# Designing a minibinder against an isochorismatase-like protein

The target is an isochorismatase-like domain-containing protein from Actinomycetes.

Target sequence: MGSNPRVEAPYDLSTDHTVLLGVDFQQGFGDGAWEHTPDATAAIARFREAAQSWRAAGGRVVMCREIYYPSDYPGPDGEPIAEVVEHHPLMSGRANAEFHPDLVEPDDVVMRKTGFSAVAAGNLLEILAENGWDTVVMGGLTTPICVGTTSDGLSMAGIKVVILEDACASQPFDGFTAQDAHAFALARFRYLFGQTLTTGEFRTQVGR

Starting binder sequence: MSDEELKERVRQLVKRLAKEELARQGRGEAKVWVIVVIENNKLIIYVVVDGQPADEIEITKEEGKALL

Structure prediction before any mutation:
Amino acid sequence: MGSNPRVEAPYDLSTDHTVLLGVDFQQGFGDGAWEHTPDATAAIARFREAAQSWRAAGGRVVMCREIYYPSDYPGPDGEPIAEVVEHHPLMSGRANAEFHPDLVEPDDVVMRKTGFSAVAAGNLLEILAENGWDTVVMGGLTTPICVGTTSDGLSMAGIKVVILEDACASQPFDGFTAQDAHAFALARFRYLFGQTLTTGEFRTQVGR
Amino acid sequence: MSDEELKERVRQLVKRLAKEELARQGRGEAKVWVIVVIENNKLIIYVVVDGQPADEIEITKEEGKALL
């Protein structure tokens, strides 16, 4: 298995076949939040700017979040397990599960996932197929986890993927800073599957 | 009133009201579960009917006390 070629022509990001995806921009991810993500505020700001430009150009946005309902956790008699409902940080109605403010607009598609990957644990591929979208530009939280598993799933399904590198952020891991984990996840993605852009580069292309 | 007492009294009230409403709809045999969680200064009230989400209500602790 040799090196993967990493030089490709820039993907065509025309709004007629491209969608902008925000992964898990939820209040549970942040500096000192439930999932400590020190650079989340900057990533959110970059995504907000990208989405503003994209919508102004007529582009569509999908916002996904990981969220659970009591009925996802039935006990022996079908009654939801109260202990799980009380302590699950991403239960519907809990602050952690809510989107960060001023990200979701009425025309956006909002989708739910019940695991890391919006492909494996959500209906993202169905949404893409229904709308004729074969290209995804994405940002989200966190870079190696929900962003990484979703971008892997999209790429393996034949979807062209661009990750907005400054609109993602990671938690730290044992022996790796948040920034190291983020950078590695992007490097892995570029090696295996697709392209990255800054939000500035993306917005410049959208403005053309 | 303790947070635990508040939760239980609100849970019982909401369960009774939900059962009464379902009975008026001809669904008196439906199984109703109510779970109340306190987060910060708010009550989050989950109503599940026959294993499916039916309602999710967020009120302040003061509003919850006022219902009782």

Every structure and every effect on binding described here is a computed prediction, not a measurement.

## The binder's sheet and first helix

Q: Briefly, what do the binder swaps A23→K and E58→H do to binding?

A: They greatly improve predicted binding, and this variant becomes the current lead. The starting design has no reliable placement on the target, whereas this one docks with H58, on its third strand, against target G93. K23, in the first helix, makes no lasting contact. Removing a negative charge at position 58 may be what helps, but neither swap is tested alone.

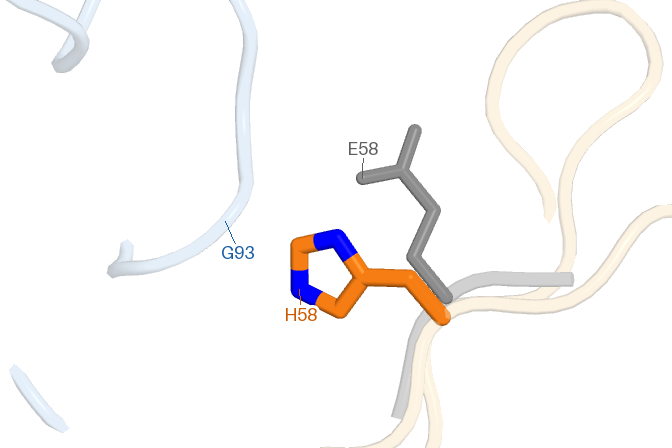
E58→H beside target G93, with the old side chain in gray, the new one in orange and the target in blue. In every panel, a dashed line is a polar contact in that particular model; the text counts only contacts that most of the models share.

Q: Before I put E56→L on the order sheet, does it hurt binding?

A: Yes, predicted binding suffers. The binder's E56, on the third strand, hydrogen-bonds to target S92 and the backbone of G93. Leucine rests against G93, but its side chain cannot form such bonds, which probably makes it a poor partner for this loop. The binder's I35 and V37 also lose contact with target P80 and V85, respectively.

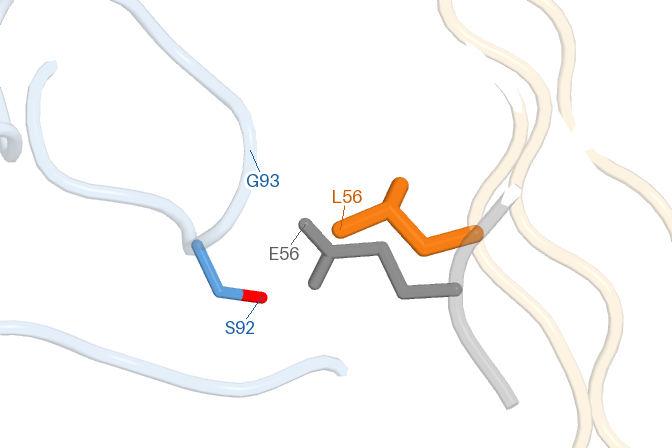
E56→L beside target S92 and G93.

Q: What would W33→Y with Y46→T mean for target engagement?

A: Probably much weaker engagement, with no dependable docked position. In the current lead, W33 on the first strand covers target G78, E79 and P80. The binder's Y46, on the second strand, nestles among target P70, V85, M91 and S92 and hydrogen-bonds to the S92 backbone. Threonine is likely too short to do that job, though either swap could contribute.

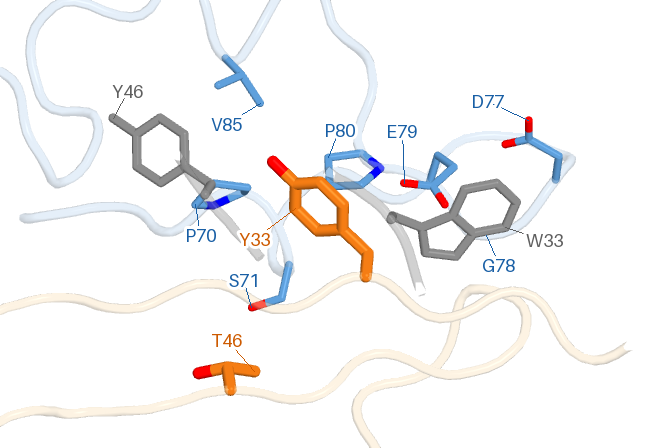
W33→Y and Y46→T with nearby target residues, including P70, E79, P80 and V85.

Q: In short, how do Y46→E and E56→K affect binding?

A: They severely impair it in the prediction, and the binder's placement becomes uncertain. Glutamate puts a charge where the tyrosine ring met a largely hydrophobic patch, while lysine reverses the charge beside target S92. Either could be damaging.

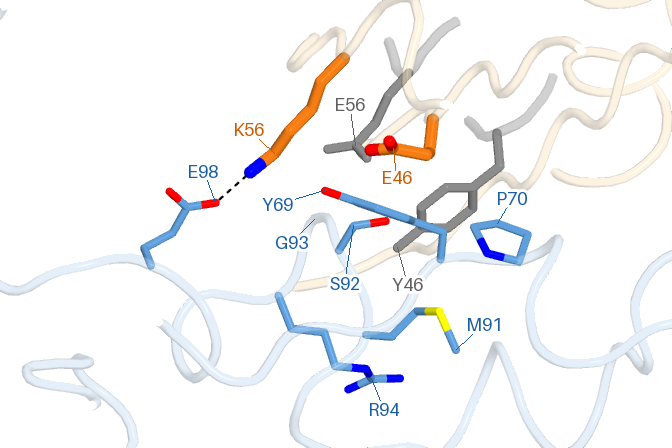
Y46→E and E56→K with target residues including P70, M91, S92 and G93.

Q: Before I order E39→I with Y46→E, is there a cost to binding?

A: Yes, a large predicted one, and no clear binding mode remains. Besides losing the tyrosine, this variant gives up the binder's E39, which forms a salt bridge with target R94 and a hydrogen bond to the backbone of target A95. Isoleucine's side chain can supply neither.

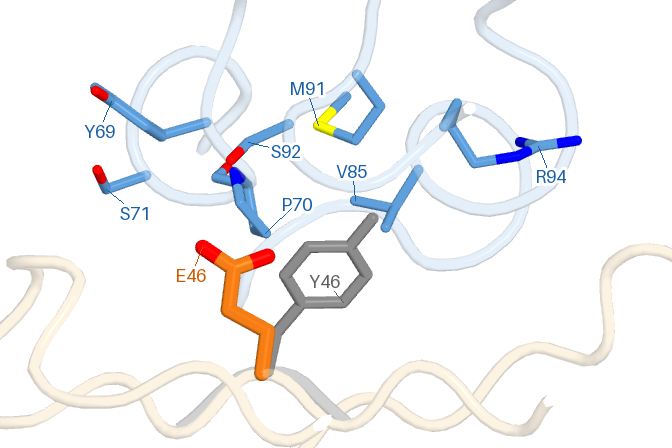
Y46→E, overlaid on the earlier design's pose, near target P70, V85, M91 and S92.

Q: Predict the consequence of Y46→K and H58→Q for target engagement.

A: Engagement is expected to be far weaker, again without a trustworthy placement. Both a positive and a negative residue have now fared badly at binder position 46, suggesting that the patch around target V85 and M91 prefers an uncharged ring. Each came with another swap, however, here one that alters the contact with target G93.

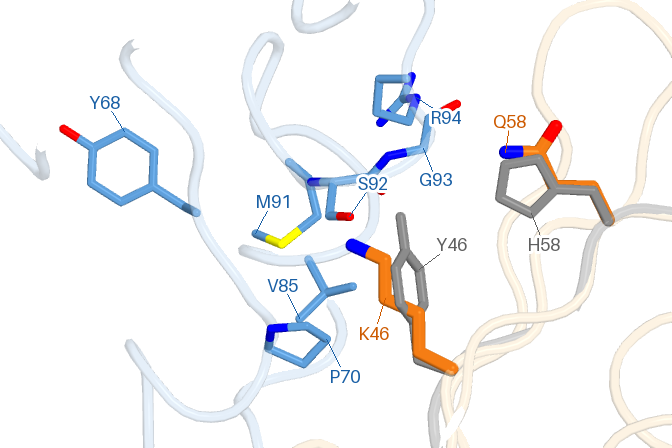
Y46→K and H58→Q, overlaid on the earlier design's pose, near target P70, V85, M91 and G93.

Q: Briefly: E56→R and binding?

A: Modelled binding drops sharply. This swap alone is enough to leave the binder without a convincing docked position. Arginine is longer than glutamate and donates hydrogen bonds instead of accepting them, so it probably cannot reproduce the fit to target S92 and G93.

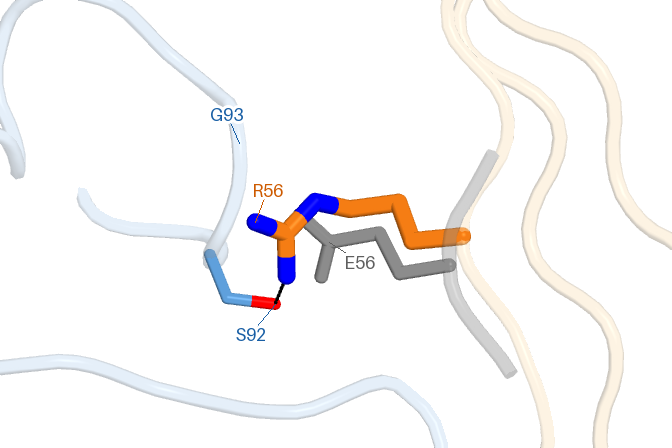
E56→R beside target S92 and G93.

## Around target S71, E79 and R94

Q: Before P53→D goes on the order sheet, does it hurt binding?

A: No, it is predicted to help a great deal, and the swap joins the current lead. Proline, on the binder's third strand, leans on target Y69. Aspartate instead sits against target S71 and hydrogen-bonds to its side chain and backbone. A short carboxylate seems well suited to this serine in a target helix. The binder's I44 also gains contact with target G93 and R94.

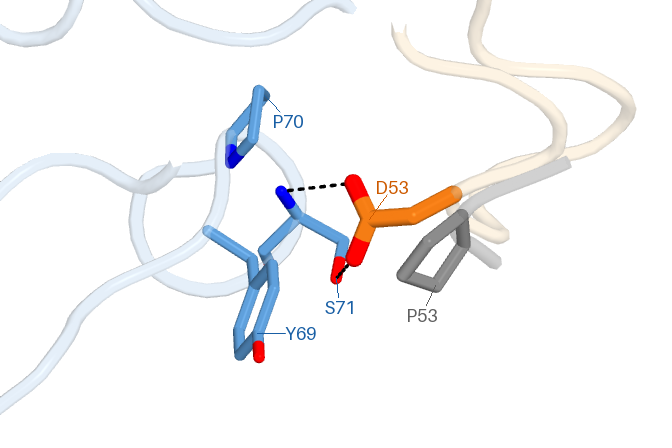
P53→D beside target Y69, P70 and S71.

Q: What should we expect from W33→S for target engagement?

A: Probably stronger engagement, so this variant becomes the current lead. Tryptophan lies across target G78, E79 and P80 and, in the previous lead, hydrogen-bonds to E79. Serine keeps a bond to E79 and contact with P80 using far less bulk. That may let the surfaces settle closer: new contacts join binder K31 to target E79, binder I35 to target A82, and binder V48 to target P70.

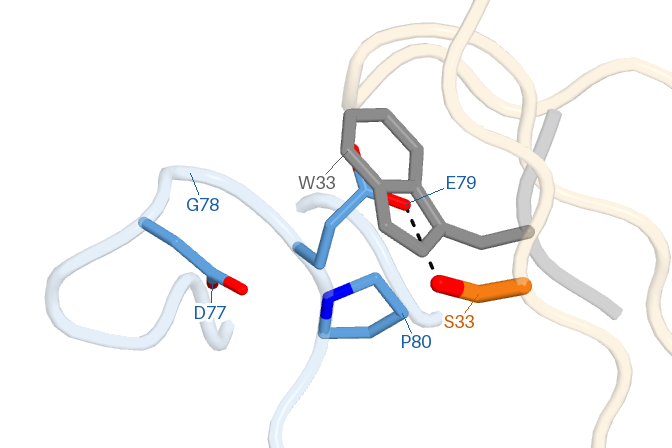
W33→S beside target D77, G78, E79 and P80.

Q: What do E39→D and H58→E do to binding?

A: They impair predicted binding. The shorter D39 keeps the salt bridge to target R94 and the bond to the target A95 backbone, but no longer packs against A95. At binder position 58, a histidine that only grazes target G93 gives way to a negative charge near target E98. Repulsion there would fit the earlier gain when E58 was replaced, though neither variant isolates it.

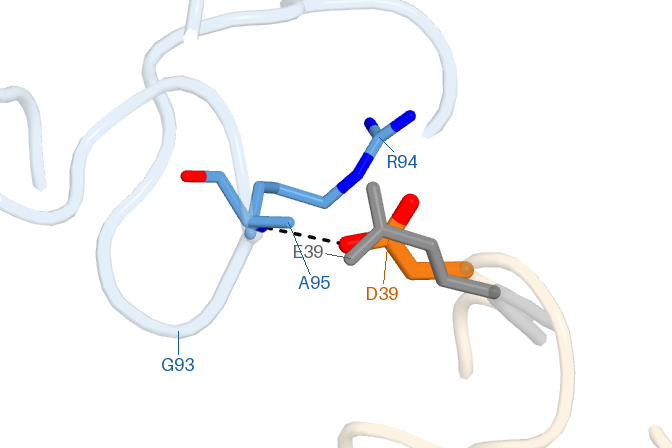
E39→D beside target G93, R94 and A95.

## The binder's helix, loops and neighbouring strands

Q: If I order K7→L, will binding suffer?

A: No, the swap is predicted to be essentially neutral, and it is not carried forward. K7, in the binder's first helix, only brushes target E86, and leucine makes no consistent contact. There seems to be little to lose.

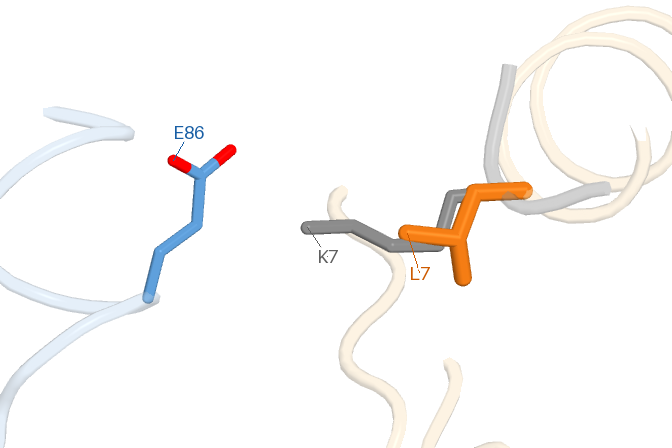
K7→L near target E86.

Q: Predict how D50→V changes target engagement.

A: It probably becomes much weaker, and the binder can no longer be placed with confidence. The binder's D50 hardly reaches target E79, so the contacts do not explain this. Aspartate may support the shape of its own loop in a way that branched valine cannot.

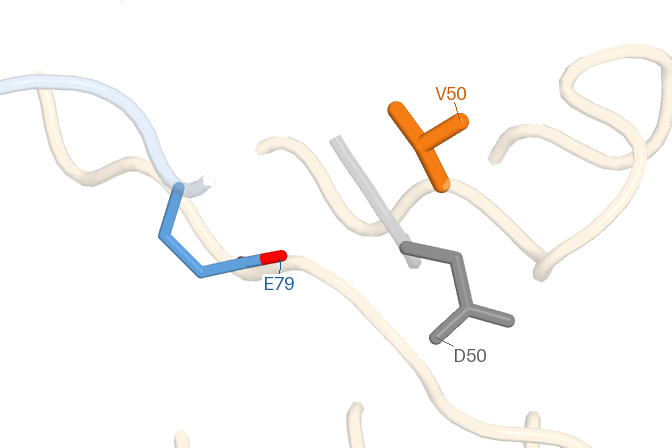
D50→V, overlaid on the earlier design's pose, near target E79.

Q: Briefly: E56→F and binding?

A: Computed binding is far worse. The ring lies against target S92 and G93, but the hydrogen bond to S92 disappears, and the binder's K42 and I44 lose their hold on G93. A new bond from binder H58 to the G93 backbone apparently does not compensate.

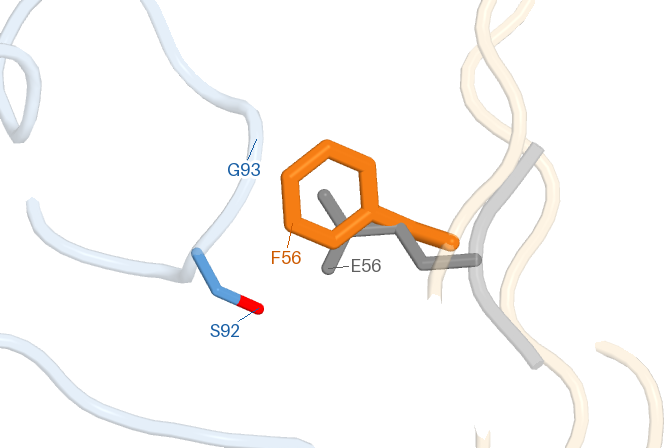
E56→F beside target S92 and G93.

Q: Before I add G51→Q with D53→S to the order, do they hurt binding?

A: Yes, predicted binding suffers badly. The binder's G51 uses its backbone to hydrogen-bond to target E79, whereas glutamine loses that bond and touches target G78. Serine at position 53 still hydrogen-bonds to target S71. Elsewhere, binder K31 parts from target E79, and binder K42 and I44 from target G93. The loop may need glycine's flexibility, although losing the aspartate could matter too.

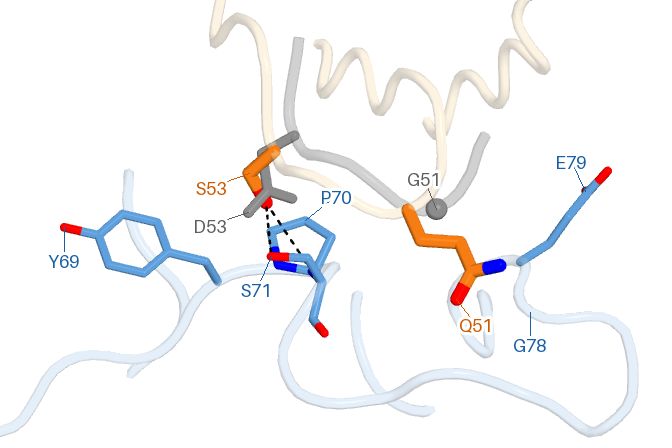
G51→Q and D53→S with target Y69, P70, S71, G78 and E79.

Q: What is the likely consequence of K31→H and V48→A for target engagement?

A: Probably weaker engagement. Histidine, in a binder loop, adds a hydrogen bond to target E79. Alanine, on the second strand, still touches target P80 but loses valine's contact with P70, and the binder's S33 lets go of both E79 and P80. The new bond may simply not cover these losses.

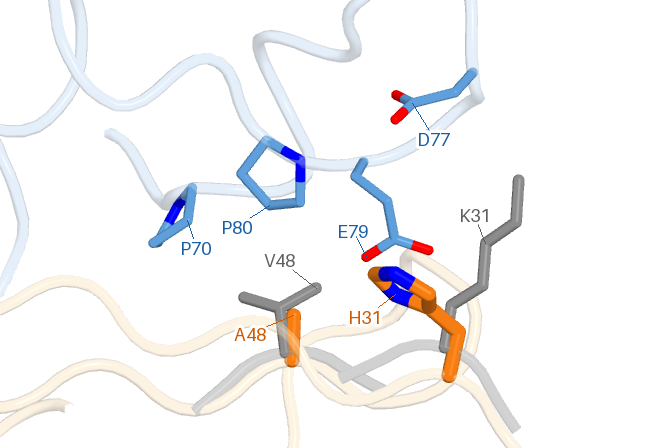
K31→H and V48→A with target P70, D77, E79 and P80.

## Binder positions 35 and 56

Q: In short, what does I35→A do to binding?

A: It greatly weakens predicted binding. From the binder's first strand, isoleucine spans target P80, A82, V85 and E86, while alanine only skims V85. The swap likely hollows out a central, largely hydrophobic contact. Binder K42 also loses its bond to the target G93 backbone.

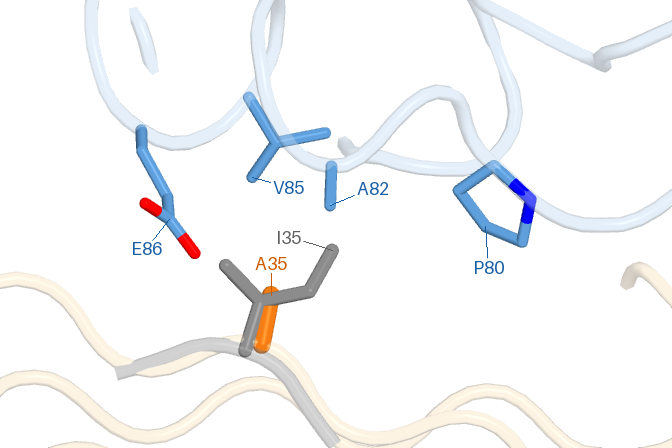
I35→A among target P80, A82, V85 and E86.

Q: Before I commit to I35→Y with E56→H, is binding harmed?

A: Yes, and the predicted loss is large. Tyrosine keeps contact with target P80, A82 and V85 and bonds to the P80 backbone, but loses E86. Histidine hydrogen-bonds to the target G93 backbone instead of S92. Binder S33 slips off target P80, and binder K42 and I44 off G93, so one or both rings may be disturbing the fit of their neighbours.

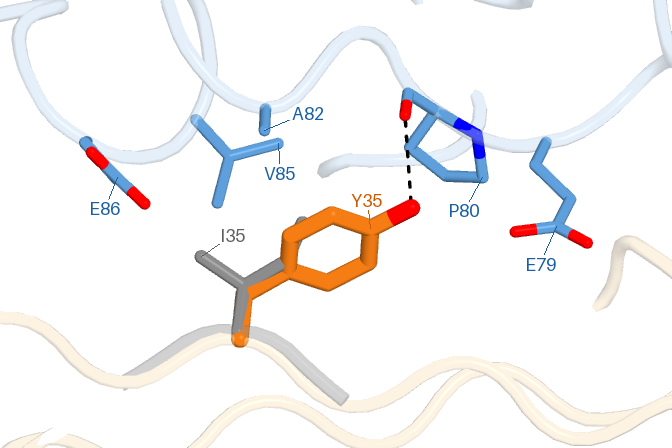
I35→Y among target E79, P80, A82, V85 and E86.

Q: Predict the consequence of E56→M for target engagement.

A: Probably weaker engagement, so the current lead stands. Methionine contacts target S92 and G93 without glutamate's hydrogen bond to S92. As with phenylalanine, binder H58 gains a bond to G93 while binder K42 and I44 lose their contacts with it. No replacement tried at position 56 shows the S92 bond, which suggests that it matters more than extra packing.

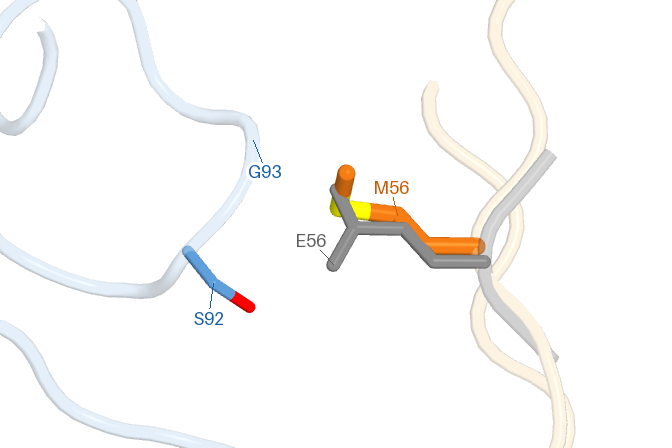
E56→M beside target S92 and G93.

## What this target wants from a binder

The best design overall carries A23→K, E58→H, P53→D and W33→S. It has a confidently modelled interface and is predicted to bind far better than the start.

Final binder sequence: MSDEELKERVRQLVKRLAKEELKRQGRGEAKVSVIVVIENNKLIIYVVVDGQDADEIHITKEEGKALL

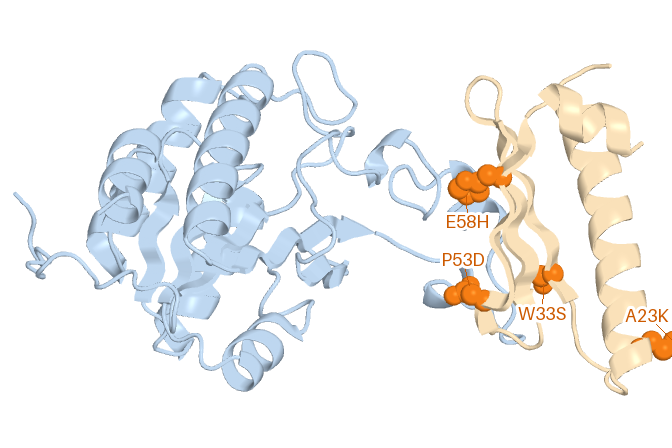
The final complex, with the target in pale blue, the binder in pale orange and the side chains that differ from the start as orange spheres.

The predictions favor a binder sheet with a hydrophobic centre, where I35, Y46 and V48 together cover target P70, P80, A82, V85 and M91. Position 35 appears to need a substantial aliphatic side chain. The case for tyrosine at 46 and valine at 48 rests on paired swaps.

Around that centre, they favor well-placed polar groups on the binder: a small serine at 33 for target E79, aspartate at 53 for target S71, and glutamate at 56 for target S92. The best design also keeps an acid at 39 facing target R94.

They disfavor shrinking binder I35, putting hydrophobic or positive side chains at 56, and replacing the loop residue D50 with valine. Less certainly, because these swaps came in pairs, they argue against a charge at 46, an acid at 58 and giving up the glycine at 51.